User: The target is the UPF0235 protein KDC27_10895 from an Acidobacteriota bacterium: MGRITLRVQPGAAKRRVAGKVGEEWKIAVTAPPVDGKANQASIELVAAVCGTAKSSVTLIAGATARRKVFEVEGKTPEELEASFRAAGTSLR

The starting binder is a nanobody: QVQLVETGGGLVQPGGSLRLSCTASGFTSSNYLATWYRQAPGKQRELVAVINSALDLINYTDSVRGRFTISRDNTKNMVYLQMNSLKPEDTAVYYCNVGGSSSWGQGTQVTVSS

Computed backbone of the complex, before any changes:
Amino acid sequence: MGRITLRVQPGAAKRRVAGKVGEEWKIAVTAPPVDGKANQASIELVAAVCGTAKSSVTLIAGATARRKVFEVEGKTPEELEASFRAAGTSLR
Amino acid sequence: QVQLVETGGGLVQPGGSLRLSCTASGFTSSNYLATWYRQAPGKQRELVAVINSALDLINYTDSVRGRFTISRDNTKNMVYLQMNSLKPEDTAVYYCNVGGSSSWGQGTQVTVSS
Repeated sequence: MGRITLRVQPGAAKRRVAGKVGEEWKIAVTAPPVDGKANQASIELVAAVCGTAKSSVTLIAGATARRKVFEVEGKTPEELEASFRAAGTSLR
Repeated sequence: QVQLVETGGGLVQPGGSLRLSCTASGFTSSNYLATWYRQAPGKQRELVAVINSALDLINYTDSVRGRFTISRDNTKNMVYLQMNSLKPEDTAVYYCNVGGSSSWGQGTQVTVSS
């Protein structure tokens, strides 16, 4: 069960993995930053990036912050990093 | 449990083309994500192409962009890699992966040699 810390940008035009900010991946979601909508949209995006069910993704920290920590059942930290690299704007 | 079978590899001259196929059997809730990797002798496995229908995402590593095309047939659970303008540096065993599975197939050998 792996954990990943993400920088979340709500209110974007489309959902995506937007690259890295320092050592952390940035994601963009279309949902506004109100009433947990951005949190749910972030869970859904993480599941889509990792190819897992939404129920396998849990927001474990940062519910009211831009930096959020997600736990993904059935994925190692290395698998999570590979998943986000594959979904990013540039593969190297 | 997902089982993956790669086919379509072979020996081809530089500038040639091959079309790789990946059959996924077994069921997964995450069939929208498919990836091709390759591994040359003595090197680490590297990502080549990804298609993620949930994100409207198709992406490629820089060395193959413009030459390779990933696609899929959702009705047949098939994933393809069309490889054009092949170069000797594309020589490798190619592997597909569906849904981010930790299971790997045997791969299919692609050899580009004059």

Where do they meet?

Expert: The nanobody's CDR1 and CDR2 loops lie against the target's helical residues Leu45 to Val49, Ala86 and Ala87, and loop residues including Arg15, Gly51 and Leu91. Numbering is sequential along each chain, not an antibody scheme. All structures and effects here are computed, by comparing predicted complexes, and none is measured. Each mutant is judged against the parent sequence, the best design so far.

User: In CDR2, Asn59 hydrogen-bonds to the target's Gly88 backbone and rests on Leu91. What does Asn59→Asp do?

Expert: It is predicted to weaken binding greatly. No reliable pose emerges, perhaps because aspartate adds a charge and cannot donate a hydrogen bond as the amide can.

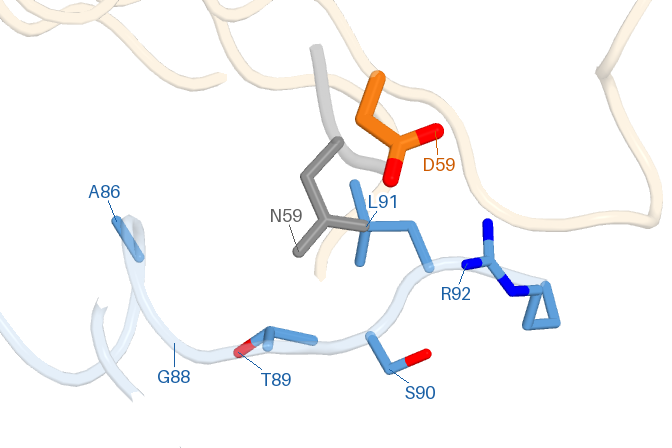
Asn59→Asp near the target's Gly88 and Leu91, with the old side chain gray, the new one orange and target residues blue. Only one of the repeated predictions is pictured each time, with dashes for its possible hydrogen bonds; the description keeps to bonds found in a majority of the models.

User: Leu57, also in CDR2, leans on the target's Ala87. What about Leu57→Lys?

Expert: A large weakening is predicted, again without a dependable pose. In this arrangement, a charged side chain may substitute poorly for a nonpolar contact.

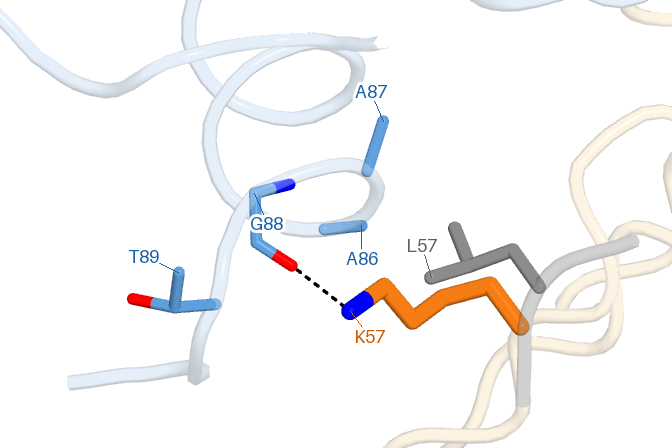
Leu57→Lys beside the target's Ala86 and Ala87.

User: And Leu55→Val? That CDR2 leucine nestles against the target's Leu45, Ala48 and Val49.

Expert: Predicted binding weakens sharply, and the complex becomes uncertain. Valine is shorter and may not reach this hydrophobic patch from the starting position.

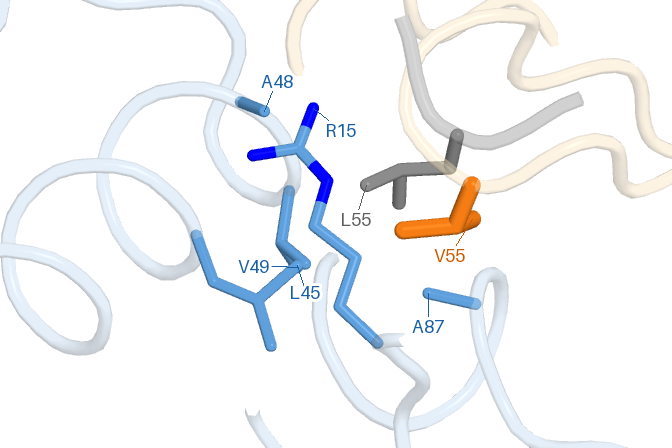
Leu55→Val near the target's Leu45, Ala48 and Val49.

User: Asn52 in CDR2 hydrogen-bonds to the backbone of target Ala48. How does Asn52→Ala fare?

Expert: Predicted binding is about unchanged, so the parent sequence stays. Alanine makes no lasting contact and the nanobody shifts, losing Asn59's bond to Gly88. Its Leu33 gains the target's Ala86 and Ala87, and its Gly99 backbone bonds to Lys75, which may compensate.

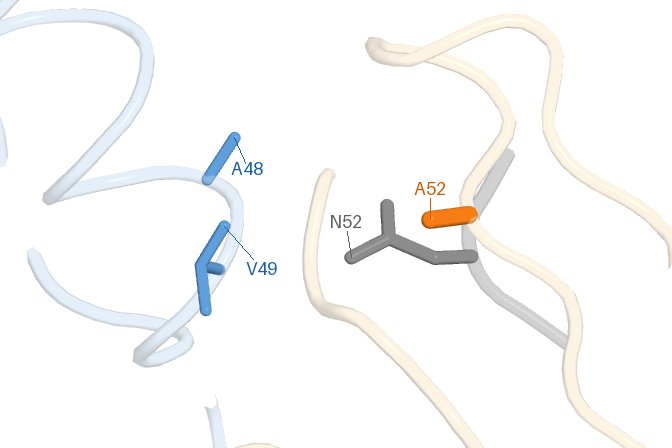
Asn52→Ala near the target's Ala48 and Val49.

User: What if Leu57→Arg replaces the leucine lying on target Ala87?

Expert: This is predicted to weaken binding severely, with no trustworthy pose. As with lysine, a positive charge introduced alone seems ill suited to the starting interface.

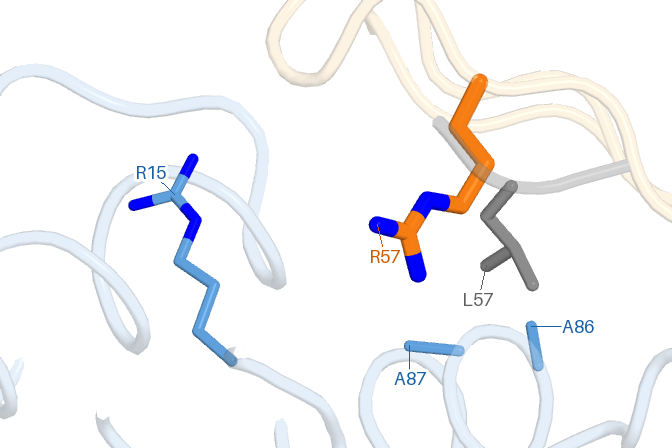
Leu57→Arg with the target's Arg15, Ala86 and Ala87.

User: In CDR1, Ser30 touches the target's Gly51 and hydrogen-bonds to its backbone. What about Ser30→Asn?

Expert: The mutant is predicted to weaken binding. Asparagine only grazes the target's Thr52 and Ala53, and the binder's Asn59 loses its Gly88 bond. The longer side chain probably cannot reproduce serine's close approach.

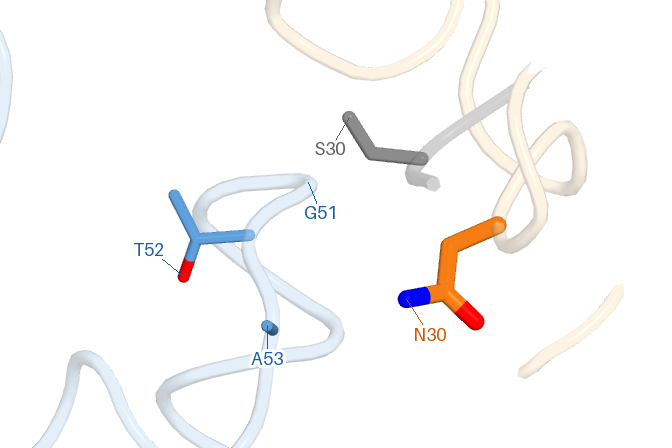
Ser30→Asn near the target's Gly51, Thr52 and Ala53.

User: Tyr32 in CDR1 covers the target's Ala48 and Gly51 and bonds to the Ala47 backbone. And Tyr32→Ile?

Expert: Weaker binding is predicted. Isoleucine just brushes Ala48 and Gly51, likely for want of tyrosine's reach, and has no hydroxyl. CDR3 gains backbone bonds to the target's Lys75 and Glu79, but Leu55 loses Ala48 and Asn59 loses Gly88.

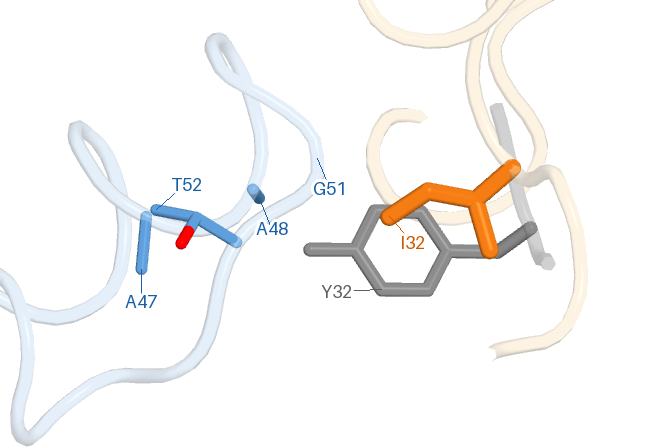
Tyr32→Ile near the target's Ala47, Ala48 and Gly51.

User: Suppose Asn52→Leu, Leu57→Lys and Asn59→Asp come together. The old residues contact the target's Ala48, its Ala87, and its Gly88 and Leu91, respectively.

Expert: The combination is predicted to strengthen binding and becomes the parent sequence. The pose shifts: Leu52 lies on Ala48 and Val49, while Lys57 and Asp59 touch Ala87 and Leu91, respectively, and hydrogen-bond to their backbones. The binder's Leu33 gains Ser83 and Ala87, Tyr32 leaves Ala48, and Leu55 trades Ala48 and Val49 for Arg15.

Lys57 and Asp59 each weaken predicted binding alone, so context matters. Their charges may offset each other, or Leu52 may favor a pose that suits them, but no single replacement can take the credit.

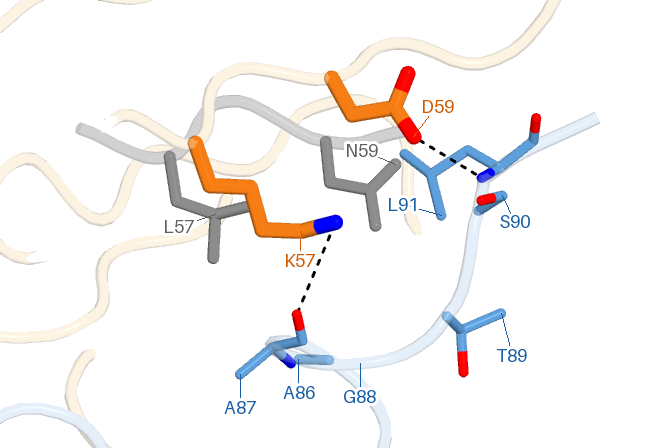
Asn59→Asp and Leu57→Lys along the target's Ala86 to Leu91.

User: The binder's Ser30 now has no stable target contact. What does Ser30→Thr do?

Expert: It makes essentially no difference to predicted binding and is not kept. Threonine also stays clear of the target, so its extra methyl probably matters little.

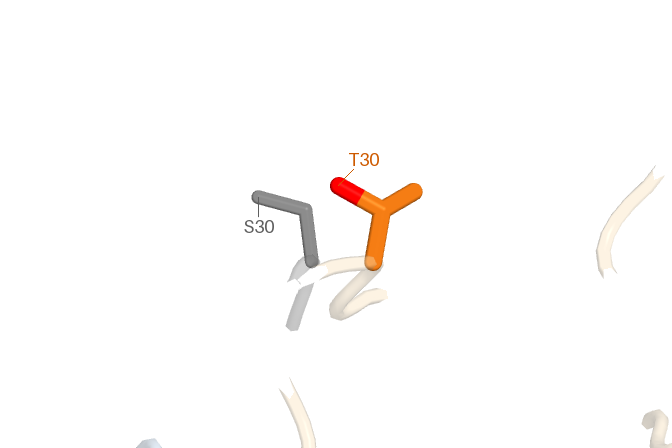
Ser30→Thr, with no target residue near enough to draw.

User: Gly100 in CDR3 skims the target's Glu79, Ala82 and Ser83. How about Gly100→His?

Expert: That is predicted to weaken binding markedly. Histidine presses on Ala82 and Ser83, but the binder's Ser102 loses its packing against Glu79. The ring may push the loop off the helix.

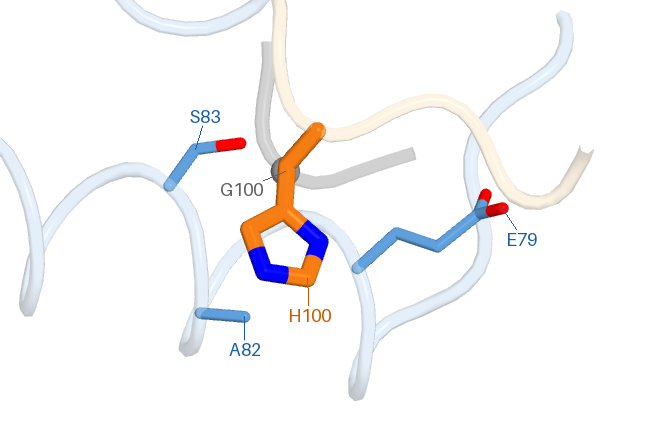
Gly100→His beside the target's Glu79, Ala82 and Ser83.

User: Ile58 in CDR2 makes no consistent contact with the target. And Ile58→Thr?

Expert: Predicted binding is much weaker. Threonine makes none either, and the framework's Thr61 comes off target Leu91. The contacts hardly explain so large an effect, though isoleucine may brace its neighbors Lys57 and Asp59.

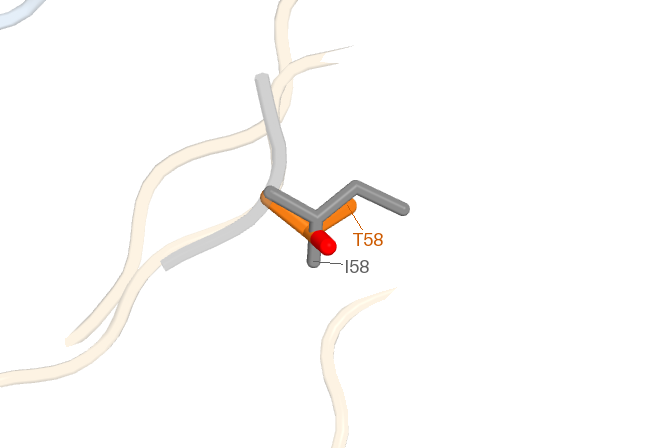
Ile58→Thr, with no target residue within drawing range.

User: The backbone of Gly99 in CDR3 bonds to the target's Lys75. What happens with Gly99→Tyr?

Expert: The replacement is predicted to weaken binding. Tyrosine lies against the target's Cys50 and Gly51, its backbone bonds to Ser83 instead, and the binder's Thr61 loses Leu91. Making room for a side chain may disturb the fit elsewhere.

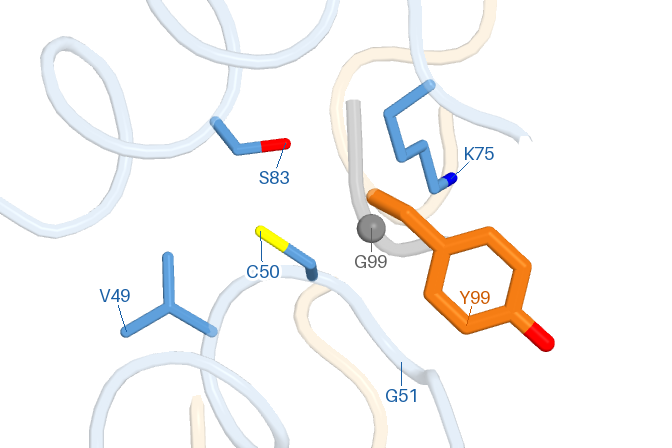
Gly99→Tyr near the target's Cys50, Gly51, Lys75 and Ser83.

User: The binder's Lys57 rests on target Ala87 and bonds to its backbone. What about Lys57→Trp?

Expert: A steep loss of binding is predicted. Tryptophan keeps the hydrogen bond but not the packing, while the binder's Leu55 loses Arg16 and Thr61 loses Leu91. A rigid ring probably fits this pose less well than a flexible chain.

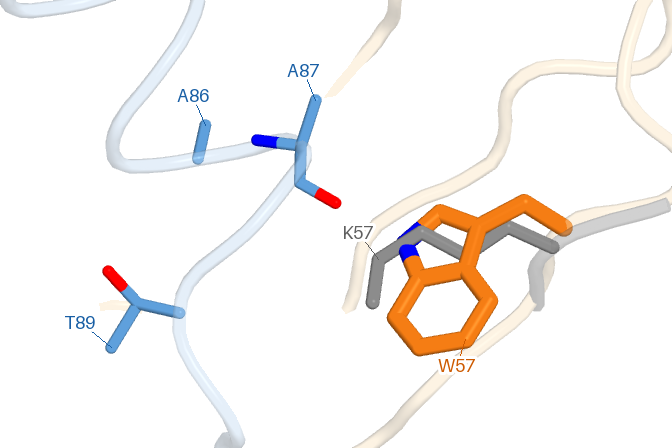
Lys57→Trp near the target's Ala86, Ala87 and Thr89.

User: Ala34 in CDR1 has no persistent target contact. What does Ala34→Ser do?

Expert: It is predicted to strengthen binding and joins the parent sequence. Serine has no steady contact either, but nearby Tyr32 now meets the target's Thr52 and bonds to its backbone. The effect looks indirect, possibly an adjustment of CDR1.

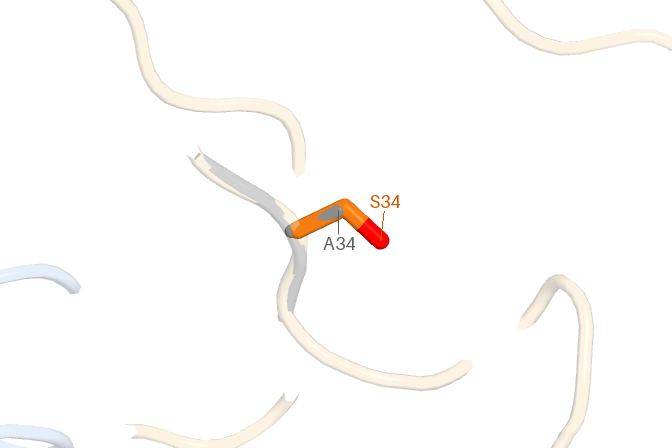
Ala34→Ser, with no target residue close enough to show.

User: The binder's Gly99 now lightly touches the target's Val49 to Gly51, Lys75, Glu79 and Ser83. And Gly99→Asp?

Expert: Binding is predicted to weaken. Aspartate contacts Cys50, its backbone bonds to Lys75 and Ser83, and the binder's Val50 and Gly100 gain contacts too. However, Tyr32 loses Thr52, and Leu33 loses its backbone bond with Ala48. Both tested side chains cost contacts elsewhere, suggesting that glycine's smallness or flexibility matters.

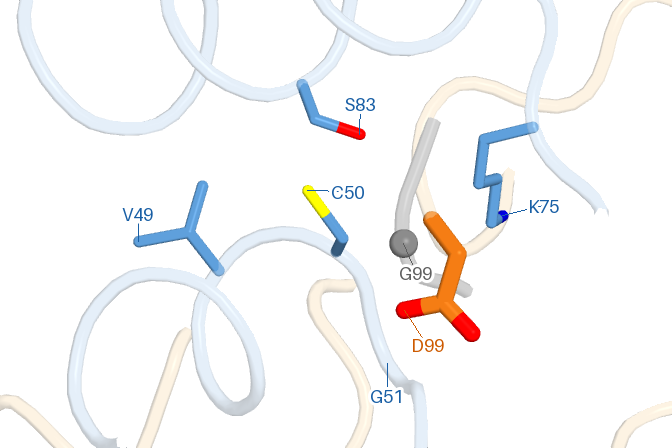
Gly99→Asp near the target's Cys50, Lys75 and Ser83.

User: With Tyr32 against the target's Gly51 and bonded to Thr52, how does Tyr32→Leu fare?

Expert: It is predicted to weaken binding. Leucine keeps only Gly51, and the binder's Leu33 loses Val49 and its Ala48 bond, while Leu52 loses Ala48. New bonds from Lys57 to Thr89 and from CDR3 to Ser83 apparently cannot replace the ring's support.

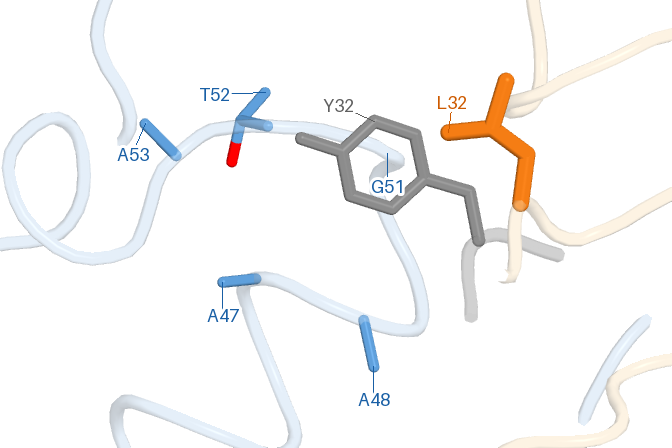
Tyr32→Leu near the target's Ala48, Gly51 and Thr52.

User: What about a polar residue at that same position, Tyr32→Asn?

Expert: Here too, the prediction is weaker binding. Asparagine touches only the target's Gly51, although the binder's Gly99 and Gly100 gain backbone bonds to Ser83. Polar and nonpolar substitutes both fall short, which points to tyrosine's size and flat shape.

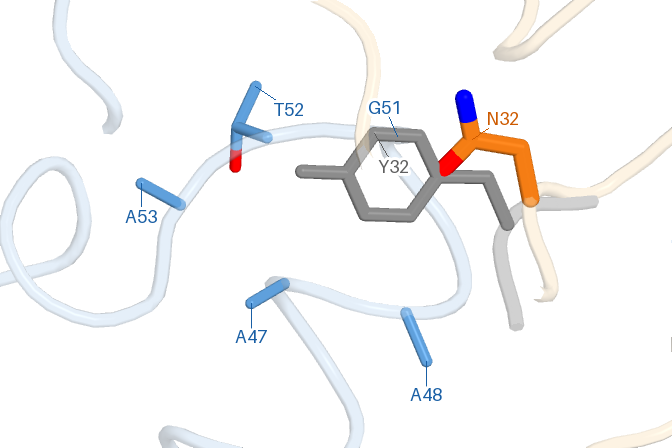
Tyr32→Asn near the target's Gly51 and Thr52.

User: The binder's Leu55 now sits against the target's Arg15, Arg16 and Leu45. What does Leu55→Val do here?

Expert: This time it is predicted to strengthen binding, and it enters the parent sequence. Valine keeps the same partners, though Tyr32 loses its bond to Thr52. The contacts don't explain the gain, but position 55 no longer has to reach Ala48 and Val49, so a compact side chain may now suit it.

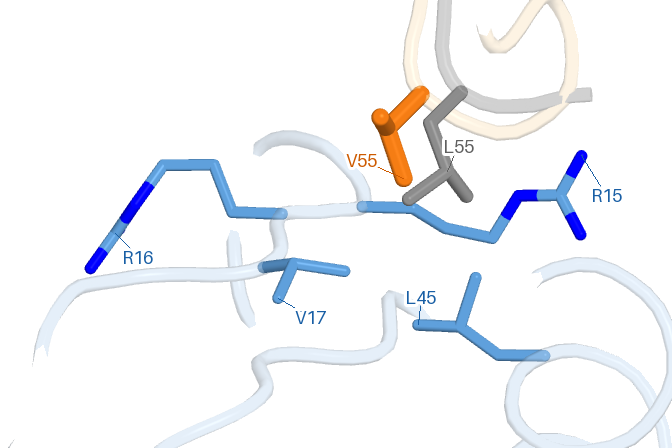
Leu55→Val beside the target's Arg15, Arg16 and Leu45.

User: Ser101 in CDR3 grazes the target's Lys75 and Glu79. And Ser101→Asn?

Expert: Predicted binding holds about level, so serine stays. Asparagine is just as peripheral, and the binder's Gly100 gains a backbone bond to Ser83 while Thr61 loses Arg92, possibly an even trade.

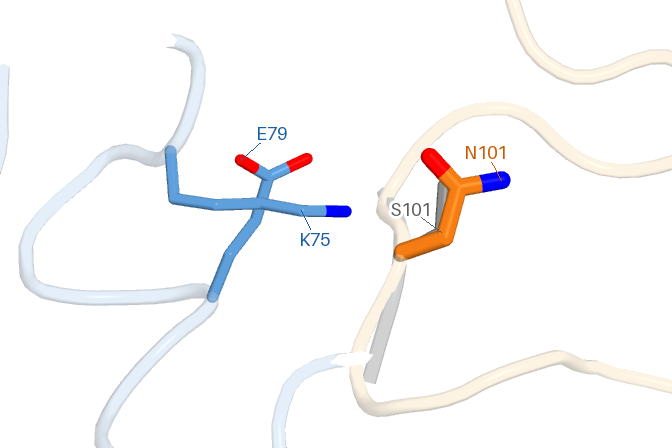
Ser101→Asn near the target's Lys75 and Glu79.

User: Which design comes out best?

Expert: The one carrying Ala34→Ser, Asn52→Leu, Leu55→Val, Leu57→Lys and Asn59→Asp. It is predicted to bind far more strongly than the start, with a confidently modelled interface.

Its sequence is: QVQLVETGGGLVQPGGSLRLSCTASGFTSSNYLSTWYRQAPGKQRELVAVILSAVDKIDYTDSVRGRFTISRDNTKNMVYLQMNSLKPEDTAVYYCNVGGSSSWGQGTQVTVSS

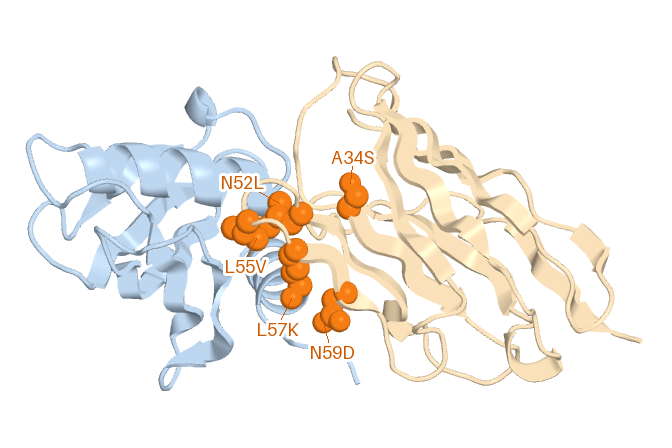
The final complex, with the target pale blue, the binder pale orange and the changed side chains as orange spheres.

User: So what does this target want from a binder?

Expert: The predictions favor nonpolar cover for its helices: the binder's Leu33 on Val49, Ser83 and Ala87, Leu52 on Ala48, and a compact Val55 by Leu45, Arg15 and Arg16, with a large aromatic Tyr32 over Gly51. They also favor polar partners for its exposed backbone: Lys57 for Ala87 and Thr89, and Asp59 for Leu91. The framework's Leu47, Thr61, Asp62 and Arg65 surround the target's Leu91 and Arg92, while Ser102 and the Ala54 backbone hydrogen-bond to Glu79 and Arg15, respectively. Away from the contact surface, Ser34 and Ile58 are preferred.

The predictions disfavor replacing the glycines at binder positions 99 and 100, shrinking Tyr32, or placing tryptophan at 57. Lys57, Asp59 and Val55 are favored only in the shifted pose that accompanies the joint change at 52, 57 and 59, so avoid adding them singly to the starting nanobody.